Engineer: A leucine on a helix of the target, an anti-sigma factor antagonist from Cyanobacteriota, sits at the centre of the site this nanobody covers.

The target sequence is MAIATLNSKLSIVRPTGQVNASNAVELDRQLKSAILSERYSTVLVDMQQVETLDSAGLGVLVSALRLAQQRNQRFSLCSVGDSVRMIFELTQLDQAMEIFESYDAFLATLAAQEDSPRRTMAYA

The starting nanobody is EVQLVESGGGLVQPGRSLTLSCAASGFPVRIKHQGWYRQAPGKQRELVAAIHRRGTREADSVKGRFTISRDNAKNSIYLQMNSLRPEDTALYYCAAIDGTPLQSYWGQGTQVTVSS

How do they meet?

Analyst: Every structure and effect on binding here is computed, not measured. Numbering is sequential along each chain, without an antibody scheme. That leucine, target Leu90, lies against binder His33 in CDR1, Tyr37 in the framework and Ile97 in CDR3. Target Met86 and Ile87 extend the nonpolar patch. At its polar rim, CDR2 residue His52 hydrogen-bonds to target Gln92, and binder Arg57 forms a salt bridge with target Asp94.

Engineer: All edits are to the binder, and the best design so far is the parent sequence. What does His33Ala/Ala50Met/Ala95Tyr/Ile97Tyr do?

Analyst: It is predicted to bind far worse. In the parent sequence, His33 hydrogen-bonds to the backbone of target Leu90, Ala50 grazes that leucine, Ala95 meets target Met86, and Ile97 spans the nonpolar patch. The new design has no reliable placement, so crowding by the larger side chains is only an inference.

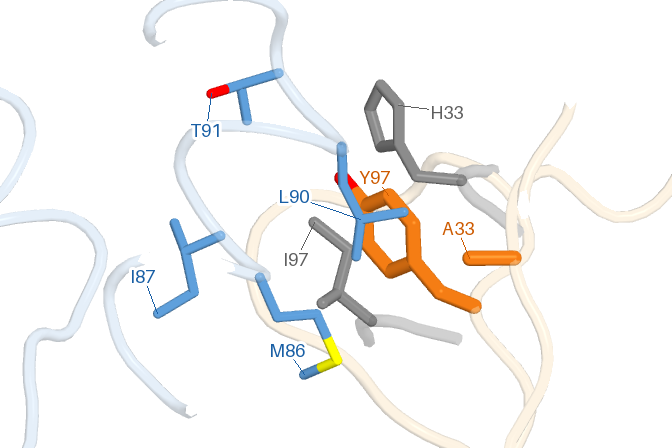
Ile97Tyr and His33Ala near target Met86, Ile87, Leu90 and Thr91, with old side chains gray, new ones orange and target residues blue. Each close-up shows one of several predicted models, with close polar atoms joined by dashes; some don't hold up in repeat predictions, and the text doesn't count them.

Engineer: What about Gln34Leu/His52Asp, in CDR1 and CDR2?

Analyst: Predicted binding is about the same, and the parent sequence stays. Either residue at 34 only brushes target Leu90. Asp52 gives up the hydrogen bond to target Gln92, and binder Arg57 loses its contacts with target Asp94 and Gln95. The contacts don't explain why those losses cost so little.

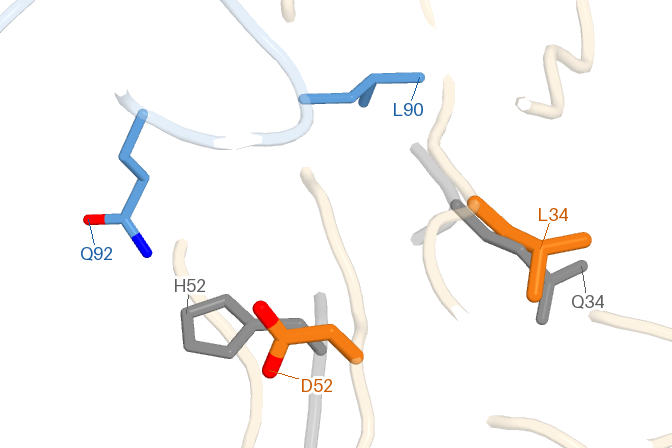
His52Asp and Gln34Leu beside target Leu90 and Gln92.

Engineer: And Gln34Gly/Ser104Leu?

Analyst: The calculation favors it, making it the parent sequence. In CDR3, Ser104 touches target Met86, while leucine also reaches target Ser83 and plausibly suits the greasy methionine better. Gly34 remains marginal to the interface, though it could alter the loop, so neither edit gets sole credit. Binder His33 loses its hydrogen bond, and Ile97 its contact with target Met86.

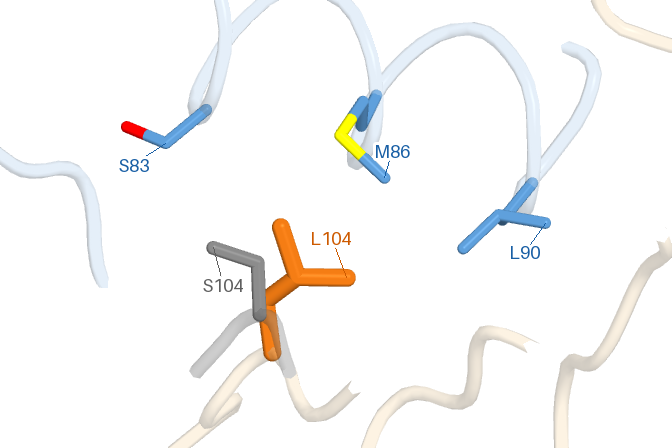
Ser104Leu with target Ser83, Met86 and Leu90.

Engineer: How does His33Asp/His52Asn/Ile97Leu/Pro101Thr fare?

Analyst: It is expected to be a stronger binder, and all four edits carry forward. Asn52 keeps histidine's contact with target Gln92 and adds a hydrogen bond to the backbone of target Thr91. Leu97 still covers target Ile87 and Leu90, while Asp33 keeps target Thr91 but leaves Leu90. Thr101 hardly touches the target, yet the backbone of neighbouring Thr100 now hydrogen-bonds to target Ser55, perhaps because removing proline frees CDR3. The backbone of binder Gly55 also gains a bond to target Gln92.

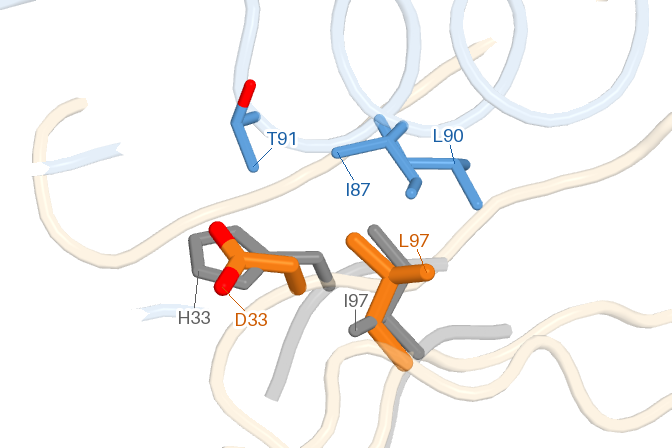
Ile97Leu and His33Asp with target Ile87, Leu90 and Thr91.

Engineer: What happens with Asn52Asp/Leu97Phe?

Analyst: The calculation strongly disfavors it. The edits replace the amide that bonds to the backbone of target Thr91 and the leucine resting on target Ile87 and Leu90. No dependable complex emerges. The ring may be too bulky, but the added charge could matter too.

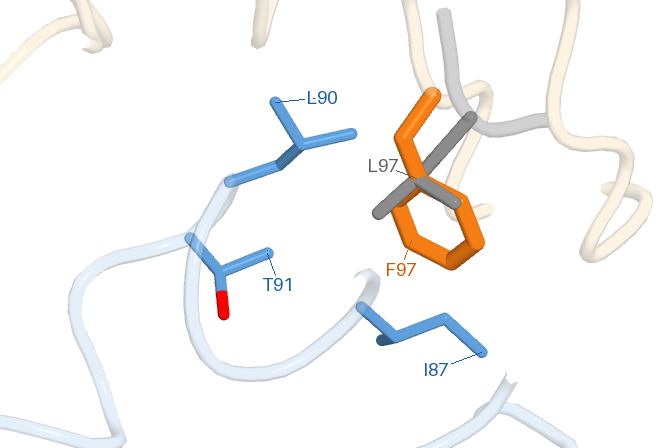
Leu97Phe near target Ile87, Leu90 and Thr91.

Engineer: And Ile51Val/Arg57Lys, both in CDR2?

Analyst: This pair is predicted to stabilize the complex and joins the parent sequence. Lys57 keeps arginine's salt bridge to target Asp94 and its contact with Gln95. It also rests against target Gln92 and hydrogen-bonds to the backbone of target Glu89. The shorter cation may fit this rim better, although Val51, which only skims target Gln92, could contribute indirectly.

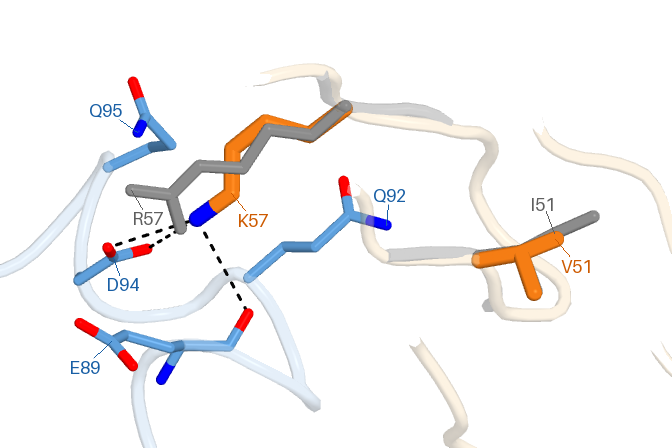
Arg57Lys and Ile51Val with target Glu89, Gln92, Asp94 and Gln95.

Engineer: What comes of Arg54Thr/Gly55His/Gly99Pro/Leu102Val?

Analyst: A much weaker binder is expected. In CDR2, Thr54 loses arginine's hydrogen bond to the backbone of target Thr91, while His55 preserves the backbone bond to target Gln92. In CDR3, Val102 keeps target Asp54, Ser55 and Ile87 but falls short of Leu58. Binder Thr100 loses its backbone pairing with target Ser55, possibly because Pro99 constrains the loop.

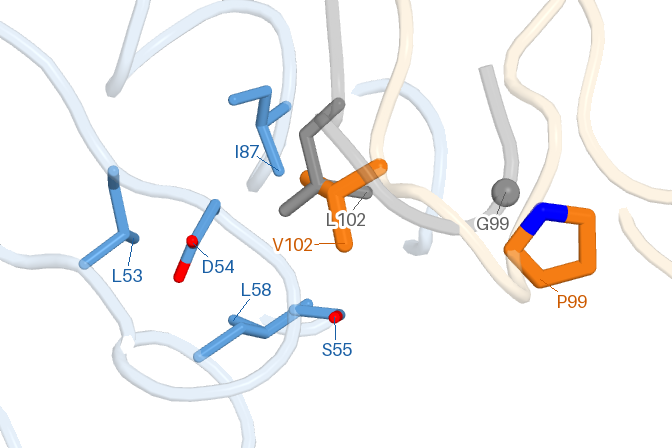
Leu102Val and Gly99Pro near target Asp54, Ser55, Leu58 and Ile87.

Engineer: How about Ala50Tyr/Arg54Ala/Thr101Ser/Leu102Ile?

Analyst: It is predicted to bind far worse, and its placement is too uncertain to read contacts from. In the parent sequence, Ala50 in CDR2 sits against target Leu90, where tyrosine may lack room. Ala54 cannot make a side-chain hydrogen bond, and Ile102 reshapes the residue that reaches target Leu58.

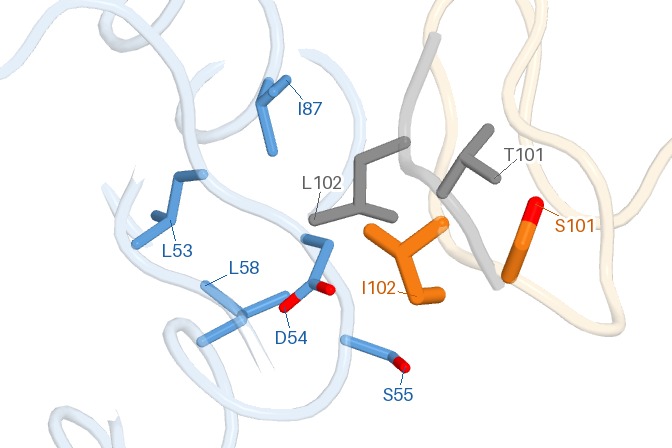
Leu102Ile and Thr101Ser near target Leu53, Asp54, Ser55, Leu58 and Ile87.

Engineer: What does Arg54Leu/Thr101Tyr give?

Analyst: It is disfavored by the calculation. Leu54 makes no lasting contact, so arginine's bond to target Thr91 is gone. Tyr101, like threonine, merely brushes target Leu53 and Asp54. The missing bond is the likelier cause, though the edits aren't separated.

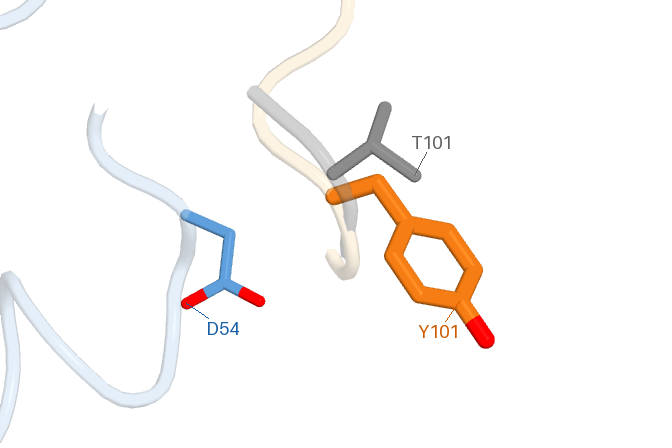
Thr101Tyr beside target Asp54.

Engineer: And Lys57Arg/Leu97Val?

Analyst: That is predicted to destabilize the complex greatly. Arg57 forms a salt bridge with target Glu89 in place of lysine's network around target Gln92, Asp94 and Gln95. Val97 keeps target Leu90 but trades Ile87 for Thr91, and binder Thr100 loses its backbone pairing. Since earlier parent sequences carry Arg57, the shorter valine may account for part of the drop.

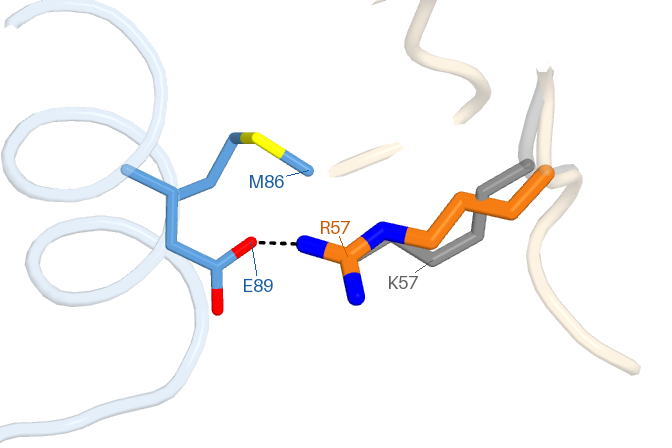
Lys57Arg near target Met86 and Glu89, with the old binder laid onto the new pose.

Engineer: What about Arg54Leu/Leu104Asp?

Analyst: It is expected to be a far weaker binder, with no trustworthy arrangement on the target. Besides removing the arginine that bonds to target Thr91, it puts a carboxylate where leucine covers target Met86. Leu54 costs less when paired with Tyr101, which suggests that charge beside the methionine adds a penalty.

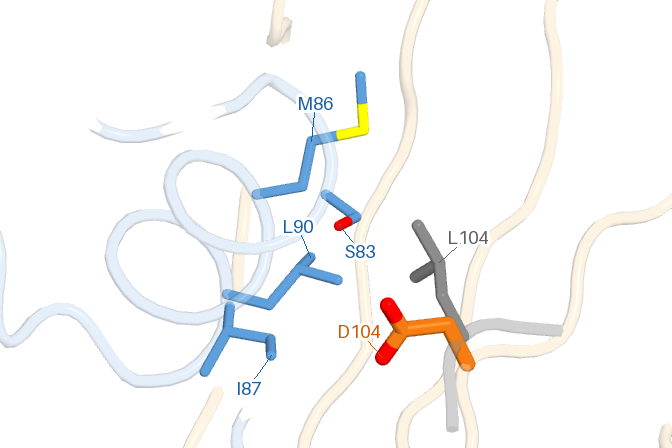
Leu104Asp laid onto the earlier design's pose, near target Ser83, Met86, Ile87 and Leu90.

Engineer: How does Arg54Ser/Leu102Phe compare?

Analyst: The calculation disfavors it heavily. Phe102 touches the same target residues as leucine, but Ser54 loses the bond to target Thr91. Binder Thr100 also loses its hydrogen bonds to target Ser55, and Ala50 comes off target Leu90. The ring may keep its own contacts at the expense of others.

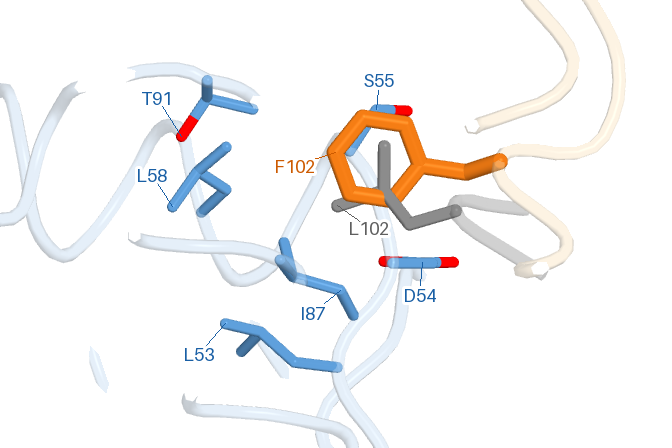
Leu102Phe with target Asp54, Ser55, Leu58 and Ile87.

Engineer: And Ala50Arg/Thr56Ser, in CDR2?

Analyst: Binding is predicted to be much worse. Arg50 exchanges alanine's contact with target Leu90 for target Gln92 and a bond to the Glu89 backbone, while Ser56 loses a faint touch on Gln92. Binder Lys57's salt bridge, Gly55's hydrogen bond and Thr100's backbone pairing all disappear. Accommodating the long arginine seems to disturb the wider interface.

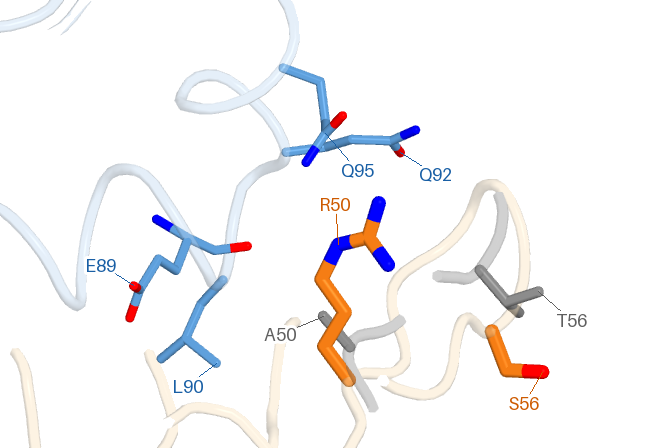
Ala50Arg and Thr56Ser with target Glu89, Leu90, Gln92 and Gln95.

Engineer: What follows from Gly35Ala/Gly55His/Thr56Ser/Leu97Gly?

Analyst: It is predicted to destabilize the complex severely, and the nanobody sits differently. Gly97 leaves target Ile87 and scarcely reaches Leu90, while binder His55 and Ser56 make no lasting contact. Ala35 in CDR1 now meets target Met86. Losing leucine's nonpolar bulk at the centre plausibly encourages the shift.

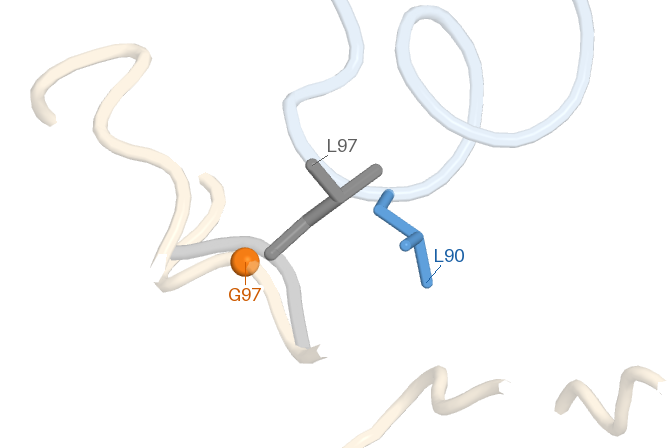
Leu97Gly near target Leu90, with the old binder laid onto the new pose.

Engineer: What about Ala50His/Gly55Thr/Ala95Phe/Leu102His?

Analyst: A far weaker binder is expected, and no reliable geometry is available. In the parent sequence, both alanines lie near target Leu90, Gly55 bonds to target Gln92, and Leu102 reaches target Leu58 and Ile87. The rings at 50 and 95 may crowd the centre, and polar His102 may suit those aliphatic partners poorly.

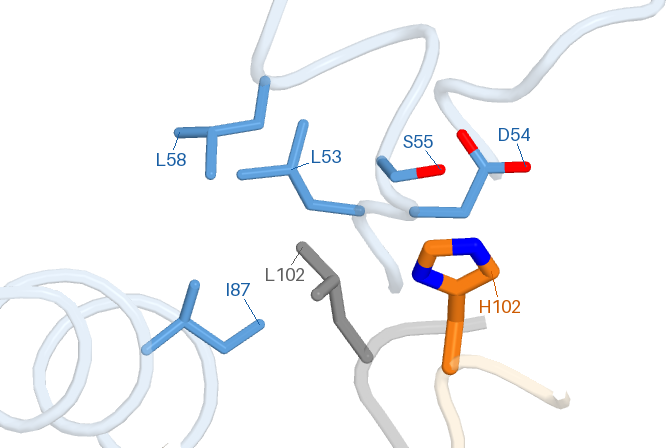
Leu102His laid onto the earlier design's pose, near target Asp54, Ser55, Leu58 and Ile87.

Engineer: How does Asn52Asp/Arg54Gly/Asp98Asn/Leu104Ser do?

Analyst: It is predicted to bind worse. Binder positions 52 and 54 both lose their bonds to the backbone of target Thr91, although Asp52 bonds to target Gln92 instead. A carboxylate lacks the amide's hydrogen-bond donor, which may explain that switch. Ser104 still touches target Met86, and position 98 has no steady contact either way.

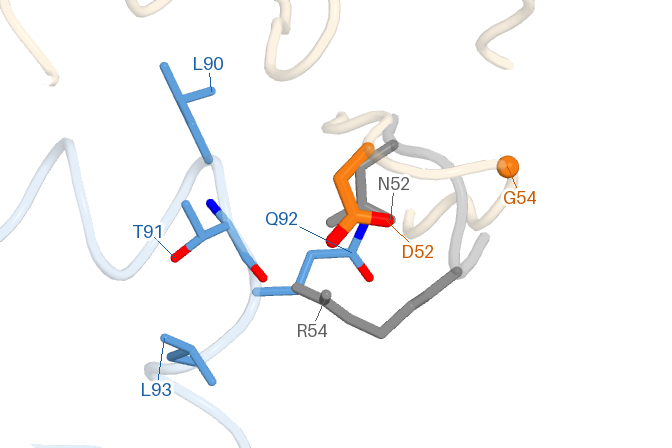
Asn52Asp and Arg54Gly with target Leu90, Thr91, Gln92 and Leu93.

Engineer: And Leu97Gly/Thr101Glu?

Analyst: It is strongly disfavored by the calculation, and the nanobody cannot be placed with confidence. Glycine removes the side chain covering target Ile87 and Leu90, while glutamate brings negative charge to a position near target Asp54. Both a cavity and repulsion are plausible.

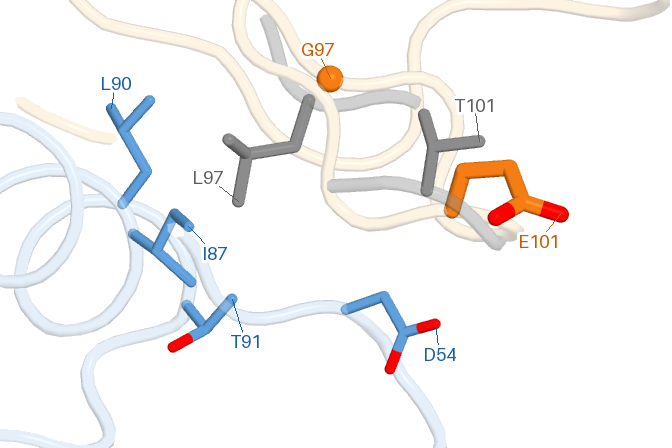
Thr101Glu and Leu97Gly near target Asp54, Ile87, Leu90 and Thr91.

Engineer: Which design is best overall?

Analyst: The one combining Gln34Gly/Ser104Leu, His33Asp/His52Asn/Ile97Leu/Pro101Thr and Ile51Val/Arg57Lys. It is predicted to bind far better than the starting nanobody, with moderate confidence in the modelled interface.

Its sequence is EVQLVESGGGLVQPGRSLTLSCAASGFPVRIKDGGWYRQAPGKQRELVAAVNRRGTKEADSVKGRFTISRDNAKNSIYLQMNSLRPEDTALYYCAALDGTTLQLYWGQGTQVTVSS

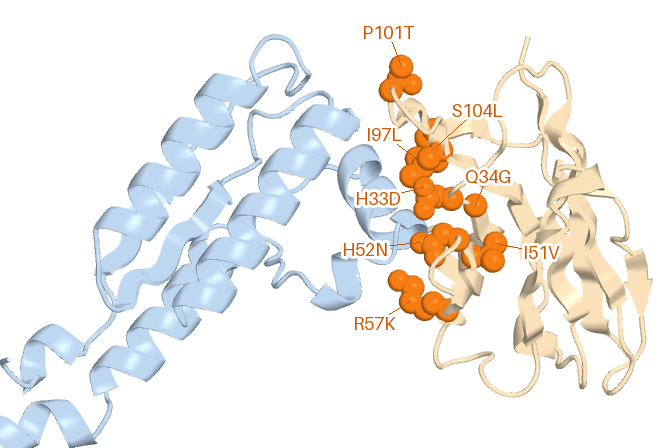
The whole final complex, with the target pale blue, the binder pale orange and side chains that differ from the start as orange spheres.

Engineer: What does this target want from a binder?

Analyst: The predictions favor a close nonpolar fit at the centre: Leu97 on target Ile87 and Leu90, Leu102 reaching target Leu58, Leu104 on target Met86, and a small Ala50 against target Leu90. Framework Tyr37 and Trp106 also cover the methionine, and the tyrosine hydrogen-bonds to target Glu89.

At the rim they favor polar partners: Asn52 and Arg54 bonding to the backbone of target Thr91, and Lys57 pairing with target Asp94. The binder's backbone takes part too, with Gly55 bonding to target Gln92 and Thr100 to target Ser55.

They disfavor designs with bulky residues at binder positions 50 or 95, aromatic or smaller ones at 97, replacements for Arg54 or Leu102, and acids at 101 or 104. Because the edits come in groups, each preference for a single position remains an inference.